Interviewer: A helix tyrosine, with a lysine one turn along, marks this site on Arabidopsis thaliana multifunctional methyltransferase subunit TRM112 homolog B.

The target reads: MRLIVHNMLSCNIKGVVNKFPLRIEAEKVTVKEVDFNPDFLRYMFAKIDWKALVDGARSMEYTELPDNAPDTTTLESDETFLRKFHHALLELHLEEGSLVCPETGRKFSVSKGIPNMLLHEDEV

The starting antibody Fv reads: VH: QVQLQQWGAGLLKPSETLSLTCAVYGGFSILDLWSWIRQPPGKGLEWIGEIFKYGRTNYNPSLKSRVTMSVDTSKNQFSLKVSSVTAADTAVYFCARSDLESMYFDVWGKGTTVTVSS VL: QSVLTQPPSASGTPGQRVSISCSGSSSNIRHLNVWWYQQLPGTAPKLLIFNNNKRPSGVPDRFSGSKSGTSASLAISGLRSEDEADYYCAAFDRSLKAYVFGTGTKVTVL

In silico complex, binder last:
Amino acid sequence: MRLIVHNMLSCNIKGVVNKFPLRIEAEKVTVKEVDFNPDFLRYMFAKIDWKALVDGARSMEYTELPDNAPDTTTLESDETFLRKFHHALLELHLEEGSLVCPETGRKFSVSKGIPNMLLHEDEV
Amino acid sequence: QVQLQQWGAGLLKPSETLSLTCAVYGGFSILDLWSWIRQPPGKGLEWIGEIFKYGRTNYNPSLKSRVTMSVDTSKNQFSLKVSSVTAADTAVYFCARSDLESMYFDVWGKGTTVTVSS
Amino acid sequence: QSVLTQPPSASGTPGQRVSISCSGSSSNIRHLNVWWYQQLPGTAPKLLIFNNNKRPSGVPDRFSGSKSGTSASLAISGLRSEDEADYYCAAFDRSLKAYVFGTGTKVTVL
């Protein structure tokens, strides 16, 4: 599972209010190279929650992202920033681990890079 | 491949809630974005919002206060509600697929006509 | 005001070239990709051009797209009667955090 996907996931348990972001408990992380596309990164920057991305990357031992979301000038001209953003968003893969609801502590397993977001009968 | 089938109430009175459902056949990927797009009679297209299979929504700011989207993952369906409708909400409503990386709408439903009486 | 502005109509005879402009801003077309959709009467829109100038499989090469600054253009060369349709540009807008469609252009084949 890549952080682009993690940034979109929430806890769907009935009655949960604090559903986002899911906390990552990483057991196995791999790196898989993806072709650099700065226009895609500029598009995705507008759609993602920056804090959730930084926290997710740290949970996968990548600490190169700035704590605060950069401005438009950085997005347009800072290739070093864009390559760090690219690496965190698209090249880090959680292969084994868990996604944890921030309110309930309910764990959703990640196995072979696939999150199991299925709810139990009493959770719907 | 992926096919979309949509349905819902076609005739509403002002102040009622519009409710539409779209069923997904042939794939319901975690990477897919599910959108509603509307087209008033003789007018252009307006994107309403998008939803991910397991969660987050993004709504057009012009409609955000009145719009709710949801997913039923057990039925591979996603739904639209628009509250407090007026004649301005009269349109053909389309469900559509995109994905997080391609960003274009590659599969469309056939449309559902919704008329709000005056 | 519409975020993406197109001429309301364009026309030509069979074999001619027709161009459709799409005027946007720095929050959309200048820095982000443009898509074009064709809508035949009574049908859902169909993707015609993606990522400014690329054609999906099955779209003839007489359809071409380009962008420059805050504007994009769709060109239809070798115009055919089957090209009579509505055409919409689309882009994501960073300020609105929304997909936006152009005002639409009706192409008539004379």

How should we read the results?

Designer: Structures and outcomes alike come from computation, with nothing measured experimentally. Antibody residues are marked HC or LC, for heavy or light chain, and numbered sequentially along each. Unmarked residues are the target's.

Interviewer: The first round takes HC Glu50 to Lys and LC Arg94 to Asn. The originals form salt bridges with Lys47 and Glu76, respectively. What happens?

Designer: The pair is predicted to be very harmful and is dropped. No reliable pose emerges, so the reason is uncertain, but both bridges lose a partner and the new lysine may repel Lys47.

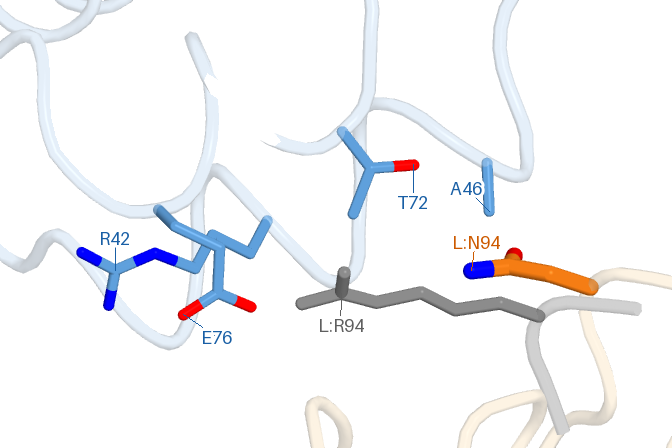
LC Arg94 to Asn near Ala46 and Glu76, with the old side chain gray, the new orange and target residues blue. Dashes in these pictures mark polar contacts in a single prediction; the text follows the consensus of the predictions, so the two can differ.

Interviewer: What about HC Ile30 to Val, where isoleucine touches Leu9, with LC Arg94 to Tyr?

Designer: That is predicted to be slightly helpful, making it the best design so far. The valine meets Val5, while the tyrosine lies against Arg42 and Thr72 and hydrogen-bonds to Glu76. A neutral ring may suit these mixed charges, though either edit could be responsible.

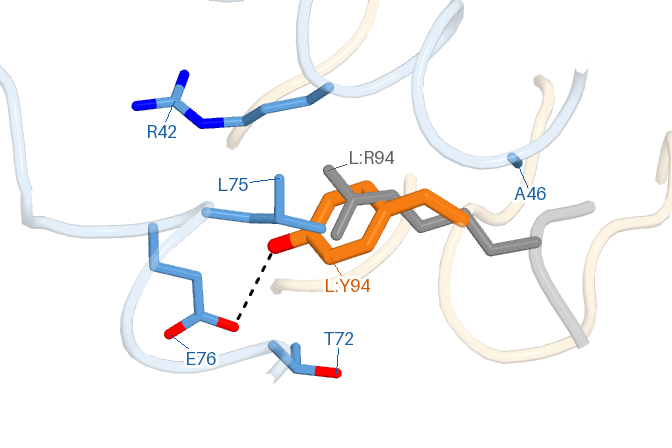
LC Arg94 to Tyr among Arg42, Thr72 and Glu76.

Interviewer: Next come HC Met103 to Trp, LC Ser26 to His and LC Leu32 to Tyr. The methionine touches Tyr43, the serine grazes Glu76, and the leucine contacts Asp39 and Tyr43.

Designer: Predicted to be very harmful, all three are discarded. Tryptophan reaches Phe40 and Tyr43, histidine hydrogen-bonds to Glu76, and tyrosine meets Arg42 and Tyr43. Those contacts don't explain the loss, though crowding is possible.

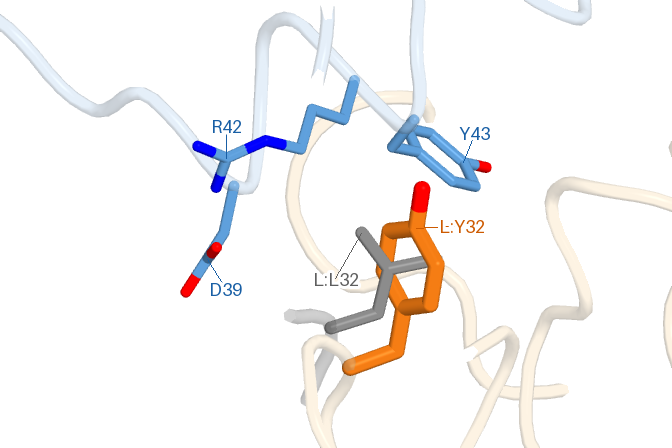
LC Leu32 to Tyr beside Asp39, Arg42 and Tyr43.

Interviewer: And HC Asn58 to Asp with HC Leu100 to Ile? The asparagine skims Lys47, while the leucine nestles among Ile4, Met8, Tyr43, Met44 and Lys47.

Designer: They are predicted to be harmless, but bring no gain and aren't kept. Isoleucine retains Met8, Met44 and Lys47, so it probably fills much the same hydrophobic space.

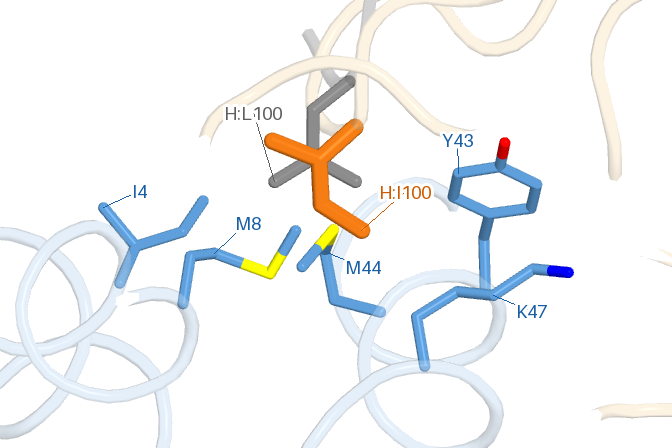
HC Leu100 to Ile among Met8, Met44 and Lys47.

Interviewer: How about LC His31 to Tyr and LC Asn33 to Lys? The histidine rests on Arg42, and the asparagine has no lasting partner.

Designer: The prediction is slightly harmful, so neither stays. Tyrosine touches Arg42 and Glu76, and lysine forms a salt bridge with Asp39. Lost HC packing on Val5 and Lys47 may outweigh that.

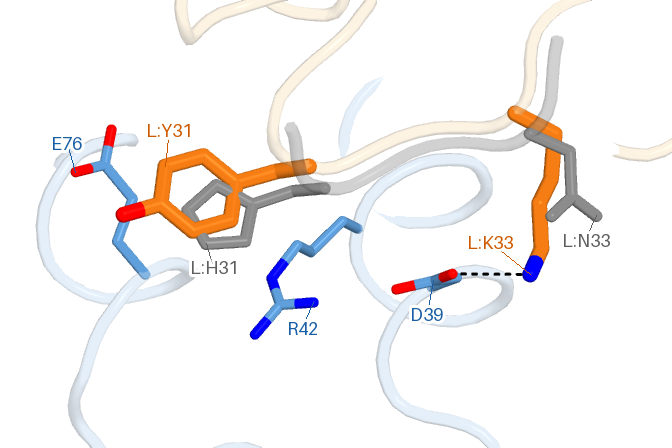
LC His31 to Tyr and LC Asn33 to Lys near Asp39, Arg42 and Glu76.

Interviewer: Now take HC Arg56 to Thr, HC Leu100 to Glu and HC Met103 to Lys. The arginine hydrogen-bonds to Asn7 and the Lys47 backbone, and the other two both touch Tyr43.

Designer: This set is predicted to be very harmful and is rejected. The pose shifts, with threonine only brushing Met8 and Ser10, glutamate pairing with Arg2, and lysine finding no steady partner. Charges probably suit the hydrophobic patch poorly, and losing the arginine's bonds may add to the cost.

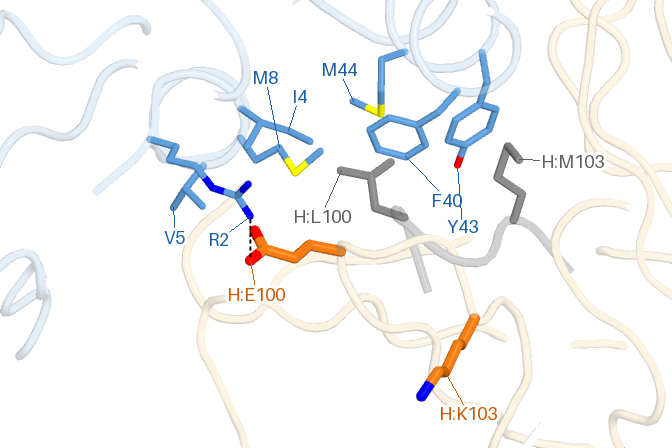
HC Leu100 to Glu and HC Met103 to Lys near Arg2, Met8 and Tyr43.

Interviewer: Suppose HC Leu100 to Ile returns with HC Tyr54 to Gly, removing a ring that lies on Leu9 and Met117?

Designer: That is predicted to be harmless, leaving the best design so far unchanged. Glycine's backbone hydrogen-bonds to Lys19 and isoleucine's to Tyr43, perhaps compensating for the ring.

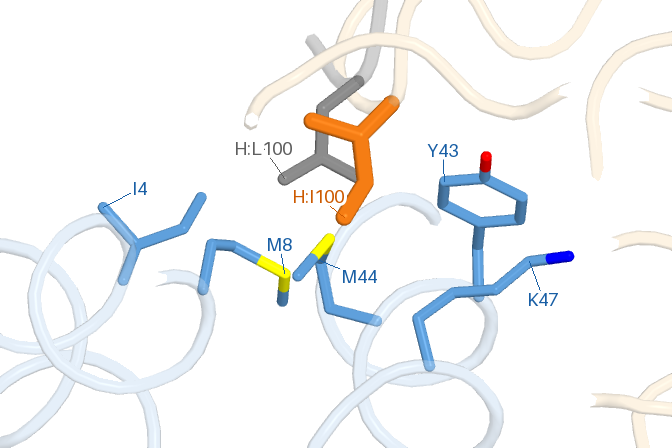
HC Leu100 to Ile beside Met8, Tyr43 and Met44.

Interviewer: What of HC Tyr54 to Asp, LC His31 to Leu and LC Tyr94 to His? Both LC originals touch Arg42, and the LC tyrosine also bonds to Glu76.

Designer: Again the edits are predicted to be harmless and aren't adopted. Aspartate makes little contact, but leucine covers Arg42 and histidine keeps the Glu76 hydrogen bond, which may preserve the balance.

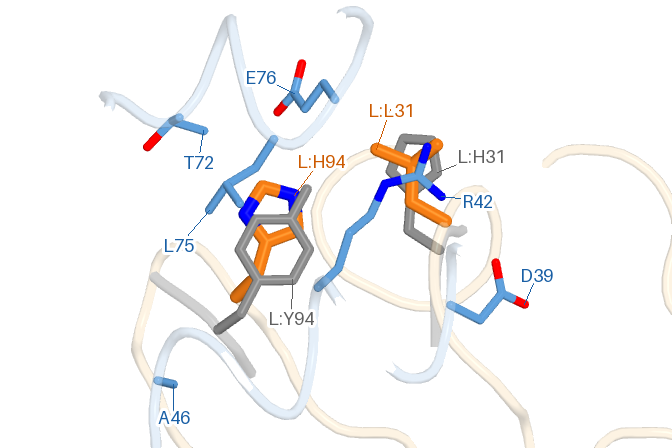
LC Tyr94 to His and LC His31 to Leu near Arg42 and Glu76.

Interviewer: Then there is HC Arg56 to Gln, at the Asn7 contact, with HC Met103 to Ile, against Tyr43.

Designer: These are predicted to be harmful and are set aside. Isoleucine still touches Tyr43, while glutamine turns to Met8 and Phe20, hydrogen-bonding to Ser10 and the Leu9 backbone. Those bonds may not replace the arginine's, or the branched isoleucine may fit less well.

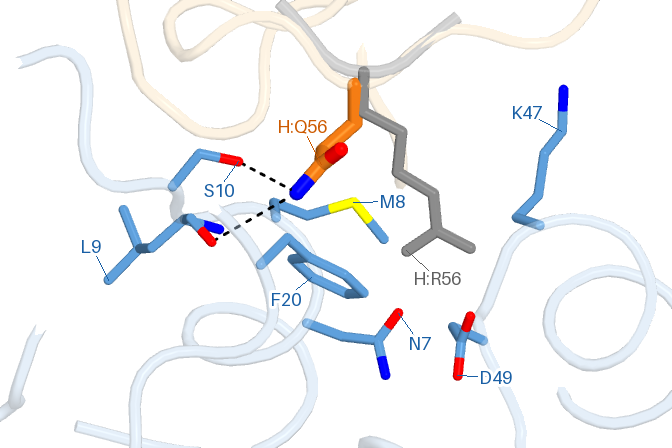
HC Arg56 to Gln among Asn7, Met8, Ser10 and Phe20.

Interviewer: How do HC Leu33 to Ile and LC His31 to Gln fare? The leucine grazes Tyr43, and the histidine leans on Arg42.

Designer: They are predicted to be harmless, with no advantage to carry forward. Isoleucine stays marginal and glutamine hydrogen-bonds to Arg42, so both probably fill similar roles to before.

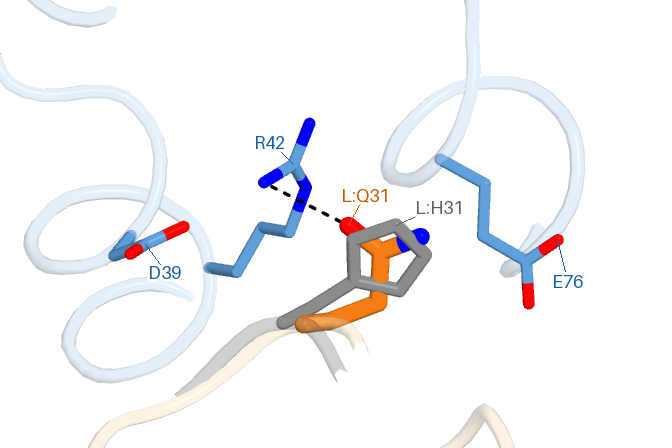
LC His31 to Gln near Asp39, Arg42 and Glu76.

Interviewer: In the third HC binding loop, what if HC Leu100 to Ile accompanies HC Glu101 to Tyr? The glutamate forms a salt bridge with Arg2.

Designer: The combination is predicted to be helpful and becomes the best design so far. Tyrosine hydrogen-bonds to Arg2 while its ring covers Ile4 and Phe40, and isoleucine holds Met8, Met44 and Lys47. Since earlier rounds with this isoleucine are neutral, the tyrosine is the likelier cause, although it never appears as a lone edit.

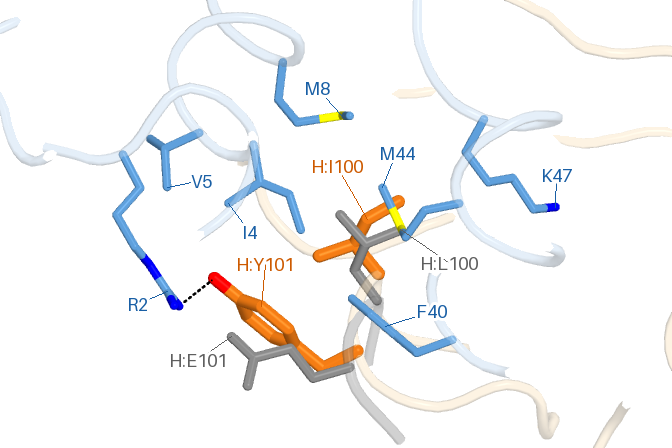
HC Leu100 to Ile and HC Glu101 to Tyr near Arg2, Ile4, Phe40 and Met44.

Interviewer: From there, consider HC Phe52 to Asn, HC Tyr54 to Gly and LC Ser95 to Ile. The phenylalanine touches Met8, the tyrosine lies along Leu9, Ser10 and Asn12, and the serine skims Thr72.

Designer: Together they are predicted to be slightly helpful, and all are kept. Asparagine still touches Met8, glycine retains a backbone bond to Lys19, and isoleucine grazes Glu76. The benefit may be indirect, as HC Leu33 now reaches Met8 and HC Arg56 reaches Phe20.

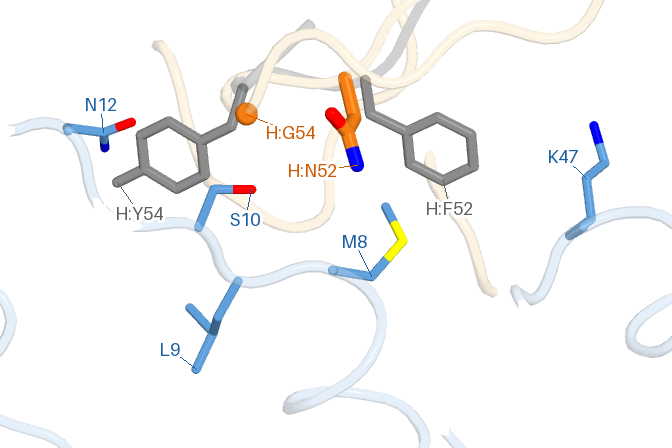
HC Tyr54 to Gly and HC Phe52 to Asn near Met8, Leu9 and Ser10.

Interviewer: What about HC Asn58 to Asp and LC Leu32 to Gln? The asparagine brushes Ala46 and Lys47, and the leucine touches Asp39.

Designer: Predicted to be harmless but no better, this pair isn't retained. Aspartate stays peripheral, and glutamine hydrogen-bonds to the Asp39 backbone, perhaps offset by lost packing on Met8 and Phe20.

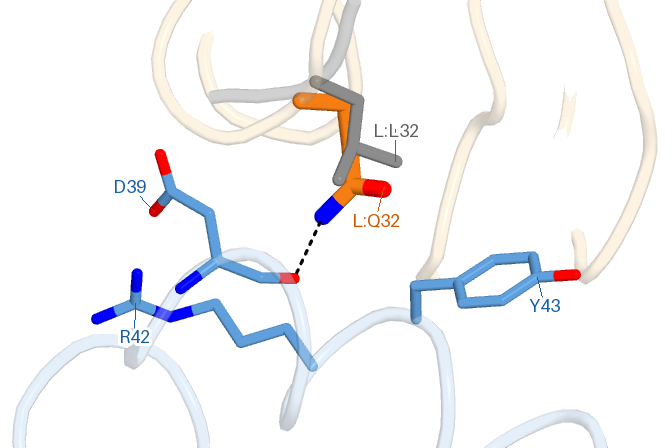
LC Leu32 to Gln beside Asp39, Arg42 and Tyr43.

Interviewer: And HC Glu50 to Asp with HC Arg56 to Val? The glutamate both packs against Lys47 and pairs with its charge, while the arginine bonds to Asn7 and the Lys47 backbone.

Designer: The round is predicted to be harmful, so both originals stay. Aspartate keeps the salt bridge without the packing, and valine touches only Phe20. Shorter reach and missing hydrogen bonds are plausible causes.

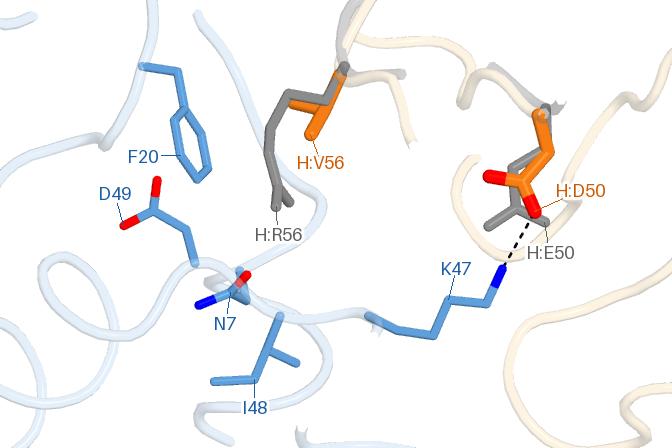
HC Arg56 to Val and HC Glu50 to Asp near Asn7, Phe20 and Lys47.

Interviewer: Next are HC Val30 to Ile, HC Lys53 to Leu and HC Met103 to Val. The valine touches Met8 and Leu9, the lysine grazes Asn12, and the methionine meets Tyr43.

Designer: They are predicted to be harmful and go no further. HC Ile30 and HC Val103 keep those partners, while leucine has no steady one. Packing on Met8 thins elsewhere, which might contribute, but no single edit can be blamed.

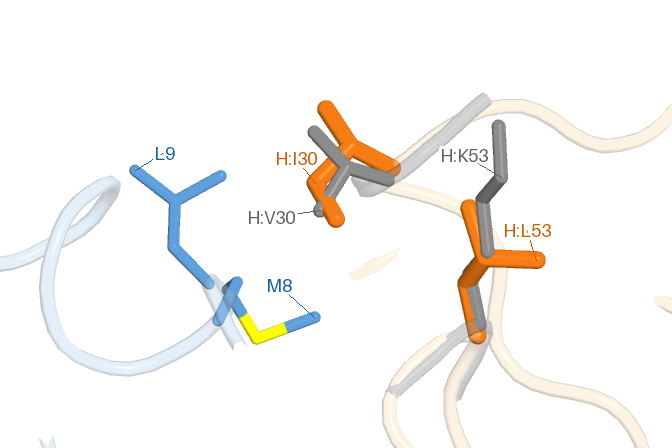
HC Val30 to Ile and HC Lys53 to Leu near Met8 and Leu9.

Interviewer: What happens with HC Ser98 to Val and LC Leu32 to Gln? The serine has no stable contact, and the leucine sits against Asp39.

Designer: This pairing is predicted to be slightly helpful and is kept. Valine brushes Tyr43, while glutamine bonds to the Asp39 backbone and now rests on Tyr43 too. The same glutamine brings no gain alongside HC Asp58, so its effect may depend on the accompanying edit.

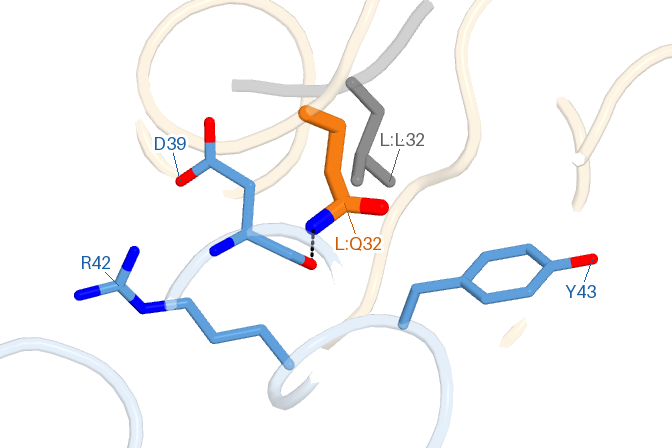
LC Leu32 to Gln with Asp39, Arg42 and Tyr43.

Interviewer: Which design comes out best overall?

Designer: This one, predicted to be far better than the start. It carries HC Val30, HC Asn52, HC Gly54, HC Val98, HC Ile100 and HC Tyr101, plus LC Gln32, LC Tyr94 and LC Ile95.

Its sequence is: VH: QVQLQQWGAGLLKPSETLSLTCAVYGGFSVLDLWSWIRQPPGKGLEWIGEINKGGRTNYNPSLKSRVTMSVDTSKNQFSLKVSSVTAADTAVYFCARVDIYSMYFDVWGKGTTVTVSS VL: QSVLTQPPSASGTPGQRVSISCSGSSSNIRHQNVWWYQQLPGTAPKLLIFNNNKRPSGVPDRFSGSKSGTSASLAISGLRSEDEADYYCAAFDYILKAYVFGTGTKVTVL

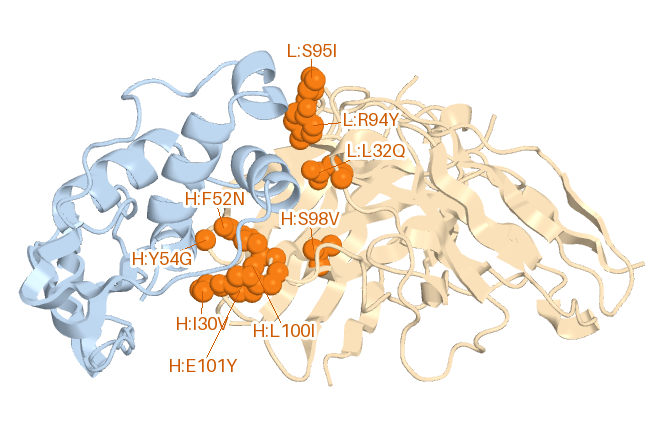
The final complex, with the target pale blue, the binder pale orange and side chains that differ from the start as orange spheres.

Interviewer: So what does this target want from a binder?

Designer: The predictions favor a hydrophobic center, with HC Ile100 on Met44, HC Met103 on Phe40 and Tyr43, and the unedited LC Phe92 across Tyr43, Ala46 and Lys47. Around it they favor long polar side chains, with HC Glu50 pairing with Lys47 and HC Arg56 bonding to Asn7. Rings suit the charged margins, as with HC Tyr101 by Arg2 and LC Tyr94 on Arg42, while HC Gly54 manages with backbone alone.

Because the edits come in groups, the warnings are tentative. The predictions disfavor reversing the charge of HC Glu50, shortening HC Arg56, putting charges in the hydrophobic center, and trading the flexible HC Met103 for a bulky or branched side chain.